Q: The target is molybdenum cofactor biosynthesis protein D from Caldiarchaeum subterraneum: MAGGRLKILTKYYAVLRERVGKASEEFELPQGSTVIDFLEKLRQVYGGVLGDLFEGDGLRTGFALALNGESLDRKLWASTRLKDGDVVVVLPPIAGGYLKLGSLTPRWP

The starting binder is a nanobody, numbered sequentially along its chain: QLQLVESGGGLVQAGGSMRLSCAASRNAFIGIMGWHRQAPGKQRELVAKIEDGSTTYADSVKGRFTISRDNTKNTVYLQMNSLKVEDTAVYYCAADISFLDKTYWGQGTQVTVSS

In silico complex, binder last:
């Protein structure tokens, strides 16, 4: 089979960052892996501290997912294949306000 | 992949007004949007930026220019009032996508203020 492995970057914000204890992390997944496979990997590694976020084959209602900075419709998670270097981010529900995504260093003055 | 679509620009008399617009993909998570300009013989400089509702303006445009953003359209606007000849420049839209360390730039639009 394909000899390469995918390196997938994830970043943690809000309650996820608090529970995981890291700002970011890199996962290795087999070639051909989908967004759902990434979520299963996340469940395997952090199910003890993030288990209440997972529901069915995905995430509890209200959670969103960004792939390379763009929202990805939940209906597409099972059919979306990842590429090496992809950035996948799980976002908690934004109830009554906006999740502050800041802390990124501005790249211009 | 991300494309910034600019509109506006052109020729205007000193004292006049002009509005620039710039849109990005609606599904992109964009942290900072804004405008830079480059006048002849000068370096590109920040004009205005907006991040999470917070605005920043160059001193030379404070009180005359207003930046605003429609997050439902990922669109930023620059309202330019009381225009001066020294505002003549190419104006560039810029955006940073959240989670990525990358700034995207528009192609620029010429604004010419004649006296």
């Amino acid at each position: 089979m394909a000899g390469g492995r995918l390196k997938i970057l994830t970043k943690y914000y809000a309650v996820l960052r608090e529970r995981v204890g890291k700002a970011s992390e890199e996962f290795e997944l087999p070639q051909g892996s989908t967004v759902i496979d990434f979520l299963e990997k996340l469940r395997q590694v952090y199910g003890g501290v993030l288990g209440d976020l997972f529901e069915g084959d995905g995430l509890r209602t209200g959670f969103a997912l960004a792939l390379n900075g763009e929202s990805l419709d939940r209906k597409l998670w099972a059919s979306t294949r990842l590429k090496d270097g992809d950035v996948v981010v799980v976002l908690p529900p934004i109830a009554g306000g906006y999740l502050k995504l800041g802390s990124l260093t501005p790249r211009w003055p | 992949q991300l494309q910034l679509v600019e509109s506006g620009g052109g020729l205007v008399q000193a004292g006049g007004s002009m509005r620039l617009s710039c849109a990005a993909s609606r599904n992109a998570f964009i942290g900072i949007m804004g405008w830079h300009r480059q006048a002849p013989g000068k370096q590109r400089e920040l004009v205005a930026k907006i991040e999470d509702g917070s605005t920043t303006y160059a001193d030379s445009v404070k009180g005359r220019f207003t930046i605003s953003r429609d997050n439902t359209k990922n669109t930023v606007y620059l309202q330019m009032n009381s225009l001066k000849v020294e505002d003549t420049a190419v104006y560039y839209c810029a955006a940073d996508i959240s989670f990525l360390d990358k700034t995207y730039w528009g192609q620029g639009t010429q604004v010419t203020v004649s006296s």

A: All structures and outcomes here come from computation, and none has been measured in an experiment.

Q: What does the binder mutation I97V do to the interaction?

A: It is predicted to tighten it, so this variant becomes the parent sequence. In CDR3, isoleucine rests against target G69, while the smaller valine only grazes it. The contacts don't explain the improvement.

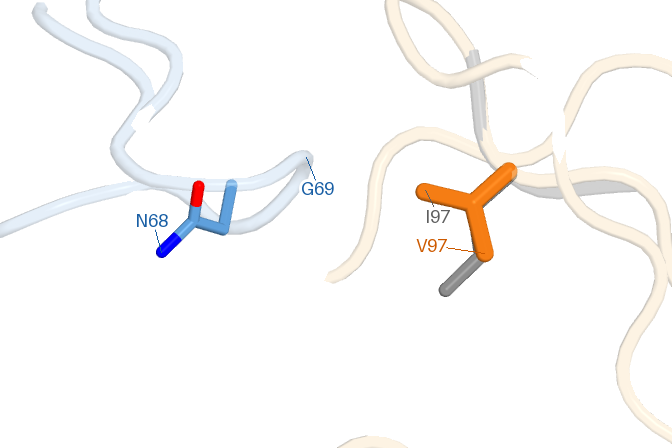
I97V beside target N68 and G69, with the old side chain gray, the new one orange and target residues blue. Only one of the repeated predictions is pictured each time, with dashes for its possible hydrogen bonds; the discussion ignores those that don't recur across predictions.

Q: Does G34F make the binder bind better?

A: No, predicted binding is far worse, and the parent stays. This CDR1 glycine lightly touches target W108, and with phenylalanine the complex cannot be modelled reliably. There is probably no room for a ring.

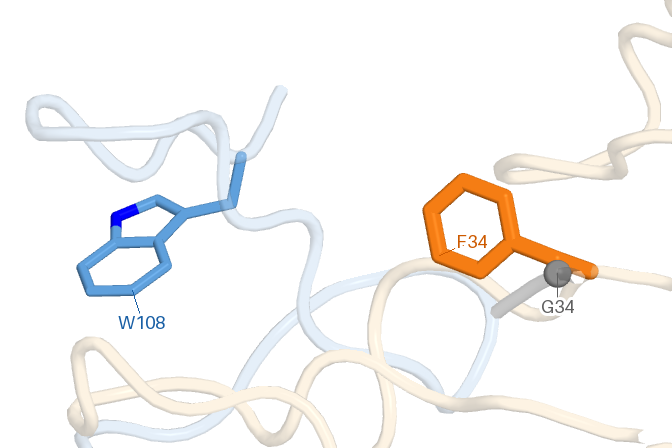
G34F beside target W108.

Q: Is N27G/D96E/T103L expected to enhance or reduce affinity?

A: It is expected to reduce it greatly, and is dropped. In the parent, CDR1's N27 shares a backbone hydrogen bond with target S71, while CDR3's D96 and T103 both contact and hydrogen-bond to target W108. The variant has no dependable binding geometry. Disturbing the surroundings of W108 is a plausible cause, but no single mutation can be blamed.

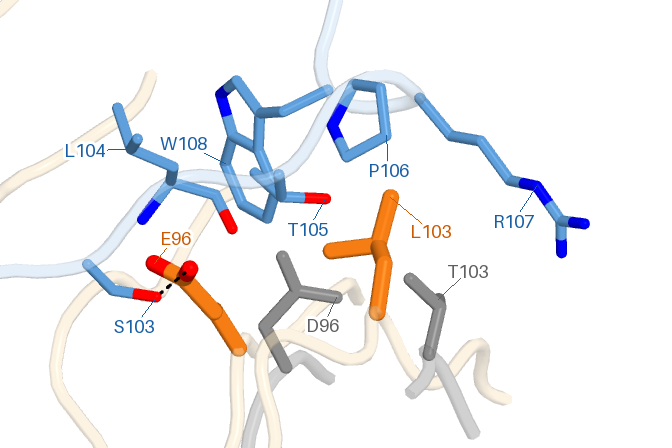
D96E/T103L beside target residues S103 through W108.

Q: Would I32V/D52E/S98T be a gain or a loss for binding?

A: Neither is predicted, so the parent stays. Valine in CDR1 preserves the contact with target W108. Glutamate in CDR2 still lies against target K100 but lacks aspartate's salt bridge. In CDR3, serine skims target G69 and L101, and threonine is just as loosely placed by L101 and G102.

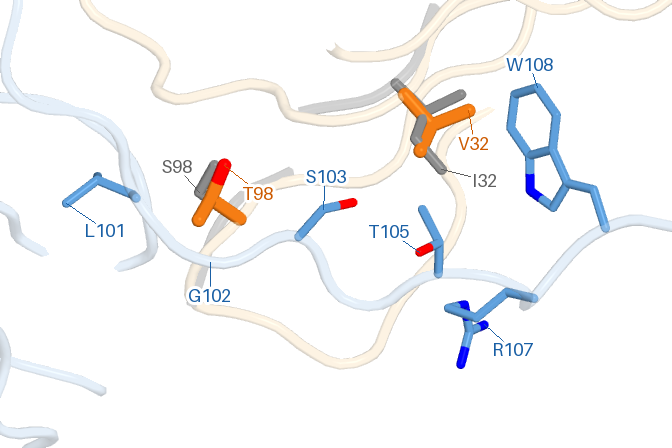
S98T and I32V with target L101, G102 and W108.

Q: What consequence does N27H have for binding?

A: Essentially none is predicted, and it isn't kept. Both residues make the same backbone hydrogen bond with target S71, which needs no particular side chain.

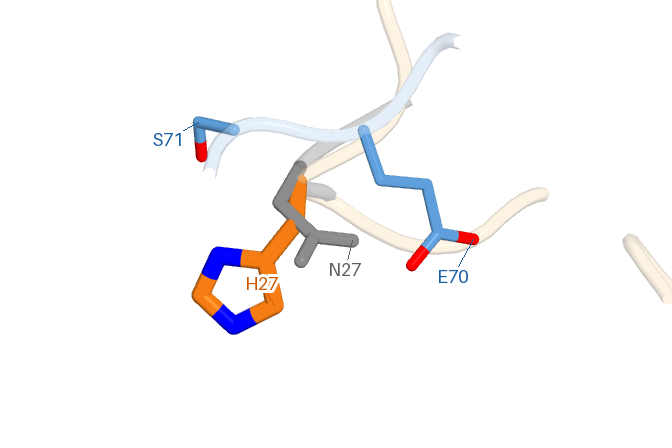
N27H beside target E70 and S71.

Q: How does F29L alter the interaction?

A: It leaves the modelled strength about the same, so F29 stays. This CDR1 ring lies against target A66, E70, S71 and L91. Leucine instead meets target G69, E70, S71 and L99, keeping the backbone hydrogen bond to G69. Another sizeable hydrophobic residue apparently serves.

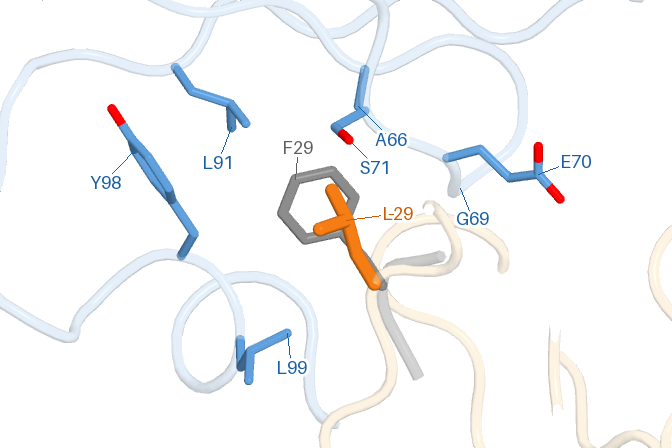
F29L among target A66, G69, E70, S71, L91 and L99.

Q: What does F99M do to the interaction?

A: Nothing notable in the prediction, and the parent stays. In CDR3, flexible, nonpolar methionine covers the same target patch as phenylalanine (Y13, A66, V89, L91 and L101) and keeps the backbone hydrogen bond to target K11. Binder S98 gains a backbone bond to that lysine, while binder D96 loses its bond to target W108.

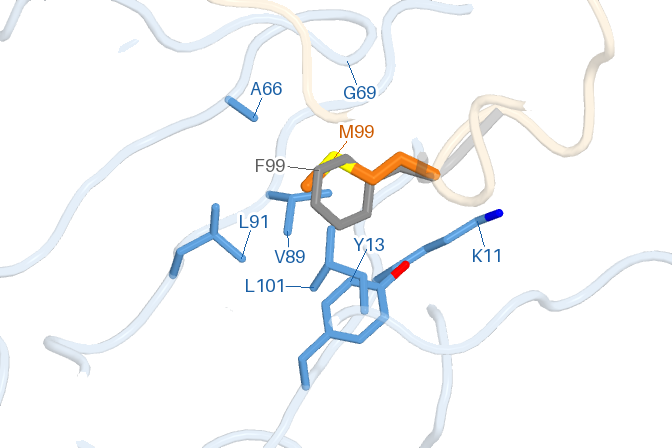
F99M among target K11, Y13, A66, V89, L91 and L101.

Q: Does M33F improve binding?

A: No, predicted binding stays about the same, and it isn't adopted. Either side chain at this CDR1 position hardly reaches target W108.

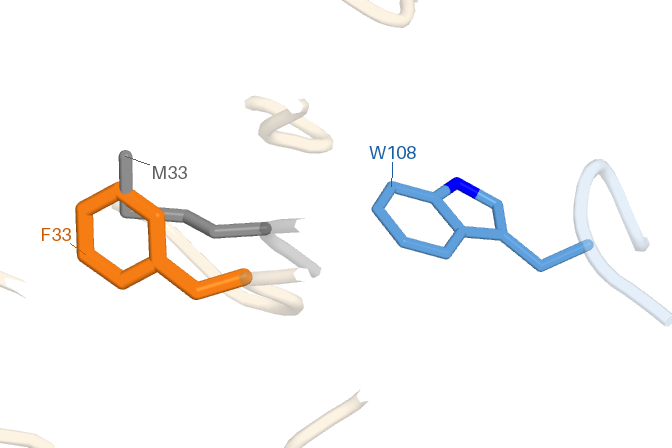
M33F near target W108.

Q: Is S98L expected to enhance or reduce affinity?

A: It is expected to enhance it, and joins I97V in the parent sequence. Serine only brushes target G69 and L101, whereas leucine settles against L101 and G102. The larger nonpolar side chain probably buries surface that serine leaves open.

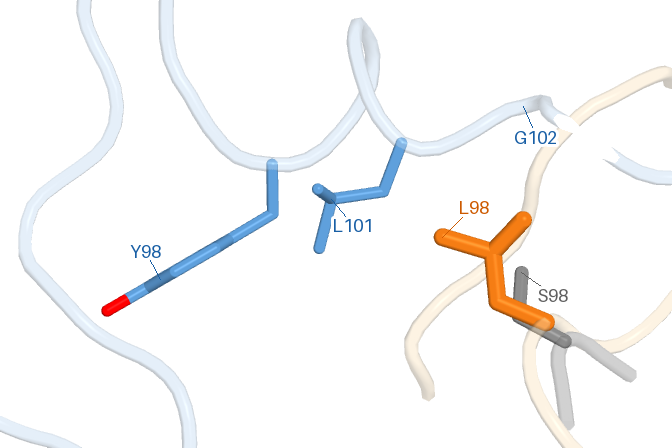
S98L with target Y98, L101 and G102.

Q: Would L98T be a gain or a loss?

A: A predicted loss, so leucine stays. Threonine keeps the contact with target L101 but gives up G102, suggesting that a short, partly polar side chain covers too little here.

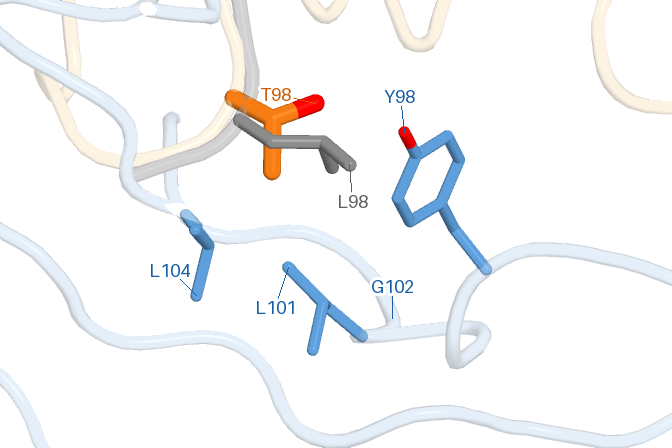
L98T with target Y98, L101, G102 and L104.

Q: What consequence does F29N have?

A: Predicted binding becomes weaker, and it is discarded. The ring's packing against target A66, E70, S71 and L91 goes, while asparagine contacts target G69 and Y98 and hydrogen-bonds to G69 and S71. Binder R26 gains a salt bridge with target E70, but binder N27 loses its backbone bond with S71. The new polar bonds seem a poor trade for hydrophobic packing.

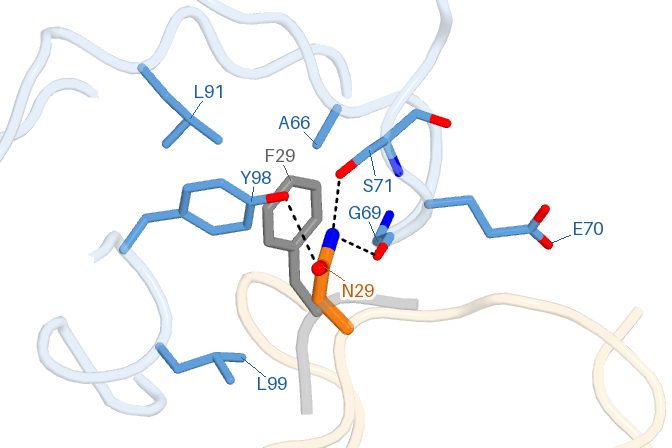
F29N among target A66, G69, E70, S71, L91 and Y98.

Q: How does D101Y alter the interaction?

A: The modelled interaction is diminished, so D101 stays. This CDR3 aspartate forms a salt bridge with target K11 and a backbone hydrogen bond to target R107. Tyrosine trades both for contact with target L104 and T105, and binder D52 loses its salt bridge with target K100. Together, those losses may outweigh the new packing.

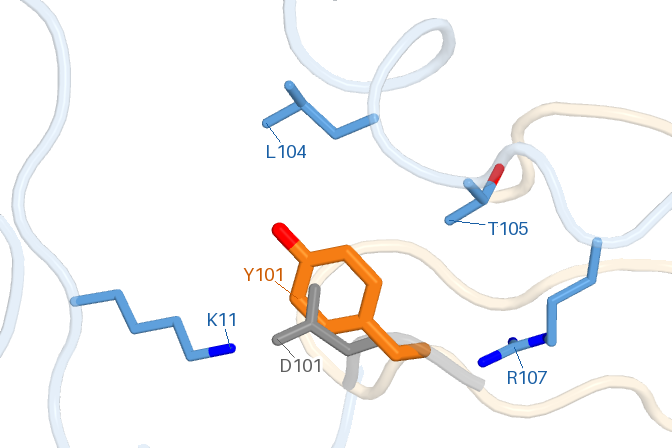
D101Y with target K11, L104, T105 and R107.

Q: What does N27L do to the interaction?

A: It is predicted to hold steady, and the parent is unchanged. Leucine keeps asparagine's contact with target E70 and its backbone pairing with S71, though a second bond to S71 goes. Binder D52 picks up contact with target L99. As with histidine, the backbone seems to matter most.

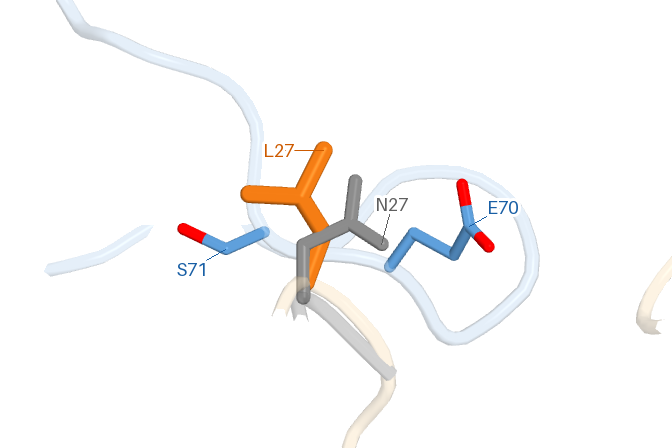
N27L beside target E70 and S71.

Q: Does N27F/V97A/F99W make the binder bind better?

A: No, it is predicted to bind far worse, and is dropped. In the parent, N27 meets target E70 and S71, V97 rests on target G69, and F99 fills the hydrophobic patch around target Y13. The variant cannot be placed on the target with confidence. Tryptophan may be too bulky, but its effect isn't isolated.

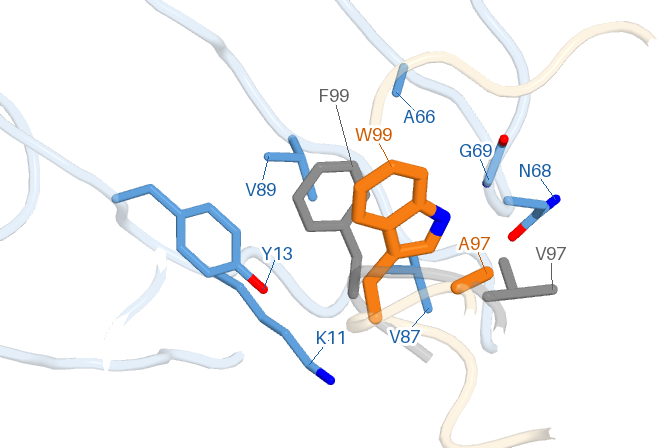
F99W and V97A with target Y13, A66, G69 and V89.

Q: Is T55A expected to enhance or reduce affinity?

A: It is expected to do neither, and isn't carried forward. Neither residue at this CDR2 position makes lasting contact with the target.

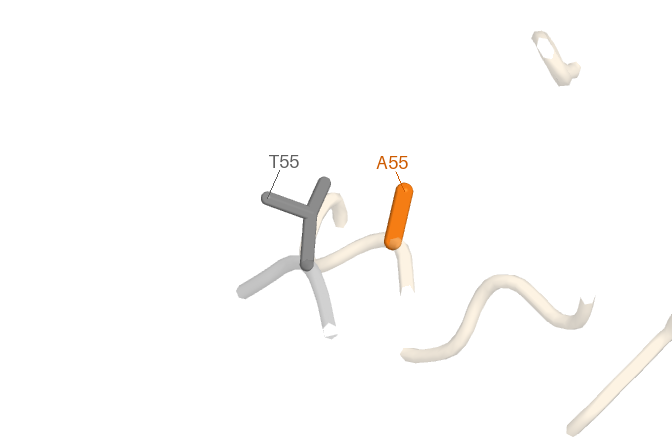
T55A, with no target residue close enough to draw.

Q: Would A28V be a gain or a loss?

A: A predicted loss, so the parent stays. In CDR1, alanine scarcely meets target G69 and E70, while valine presses against both. Binder R26 also gains a salt bridge with target E70, and binder D52 a contact with target L99. These added contacts don't explain the decline.

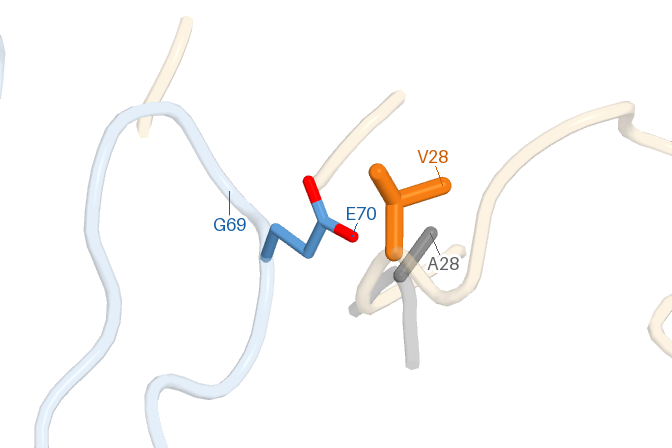
A28V beside target G69 and E70.

Q: What consequence does F29L/G31P/E51V have?

A: Computed binding becomes much weaker, and the variant is discarded. Of phenylalanine's target partners, leucine holds only G69. In CDR1, glycine grazes target L99, whereas proline lies against target L101 and T105. CDR2's position 51 stays peripheral, near target G102.

Elsewhere, binder D52 swaps its salt bridge with target K100 for hydrogen bonds to the target backbone, binder L98 gains target L104, and binder F99 loses target L101. F29L alone is neutral in an earlier parent, so the other mutations or the combination are probably responsible, perhaps through proline reshaping the loop.

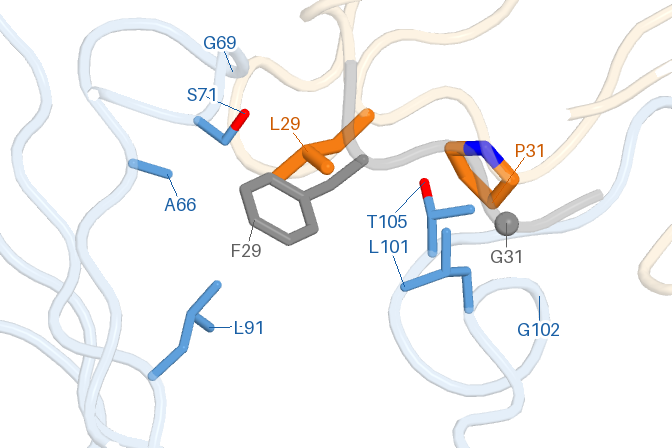
F29L/G31P with target A66, G69, L91, L101 and T105.

Q: How does A94W alter the interaction?

A: The predicted interaction is greatly diminished, so alanine stays. At the base of CDR3, it sits against target W108. Tryptophan finds no stable target contact, and the binder's framework residue H36 loses W108 too. As with G34F, added bulk probably takes the space that the target's ring needs.

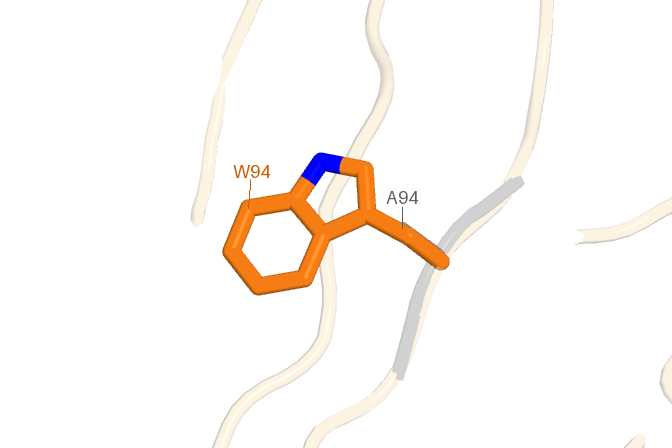
A94W, with the old binder laid onto the new pose and no target residue close enough to draw.

Q: What does A28Y/F29Y/E51Q do to the interaction?

A: It is predicted to tighten it, and becomes the parent sequence. Unlike alanine, Y28 lies firmly against target G69 and E70, and it hydrogen-bonds to E70. Y29 preserves phenylalanine's contacts, while position 51 shifts its faint touch from target G102 to S103.

Binder N27 gains a hydrogen bond to target E70, binder R69 gains one to target Y98, and binder D52 meets target L99, although binder D101 loses its salt bridge with target K11. Bonding to E70, which valine's side chain cannot do, may help Y28, but the credit belongs to the three mutations together.

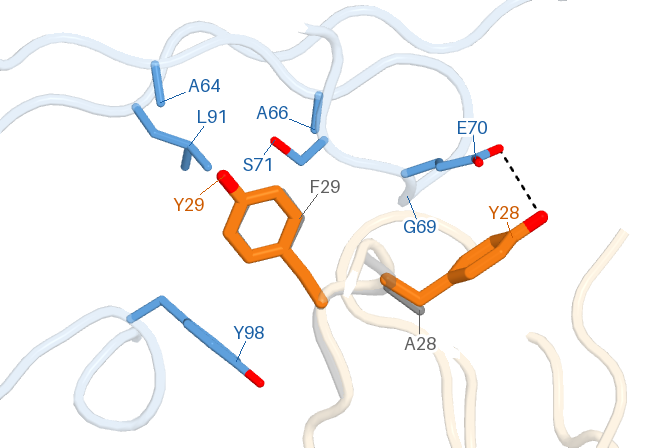
F29Y and A28Y among target A66, G69, E70, S71, L91 and Y98.

Q: Which design is best overall?

A: The one carrying A28Y/F29Y/E51Q/I97V/S98L, which has a confidently modelled interface and is predicted to bind far better than the start: QLQLVESGGGLVQAGGSMRLSCAASRNYYIGIMGWHRQAPGKQRELVAKIQDGSTTYADSVKGRFTISRDNTKNTVYLQMNSLKVEDTAVYYCAADVLFLDKTYWGQGTQVTVSS

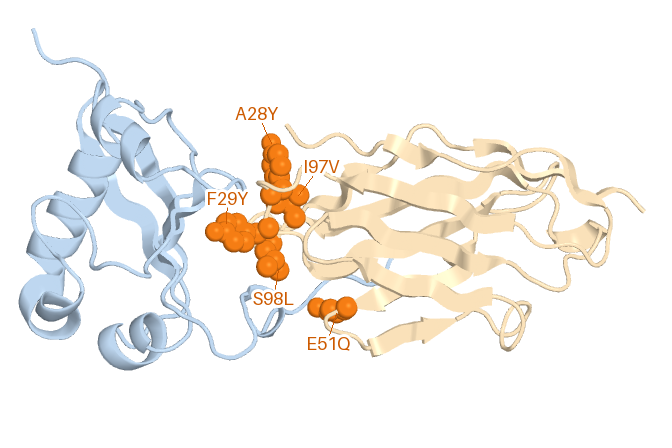
The final complex, with the target pale blue, the binder pale orange and side chains that differ from the start as orange spheres.

Q: What does this target want from a binder?

A: The predictions favor an open pocket for target W108, lined by binder I32, H36, K49 and A94, with hydrogen bonds from D96 and T103. Binder positions 34 and 94 are best kept small.

In CDR3, they favor valine at 97, leucine over serine or threonine at 98, and phenylalanine or methionine at 99 for the hydrophobic patch around target Y13, V89 and L91. Binder L100 covers target N68 and V87, and aspartate fares better than tyrosine at binder position 101.

In CDR1, they favor backbone pairing with target G69 and S71 and a large hydrophobic or aromatic residue at 29, with tyrosines at 28 and 29 doing well alongside Q51. Binder positions 27, 33 and 55 tolerate the single mutations tried.

They disfavor crowding the W108 pocket, asparagine at binder position 29 and valine at 28, where extra contacts still come with weaker predicted binding.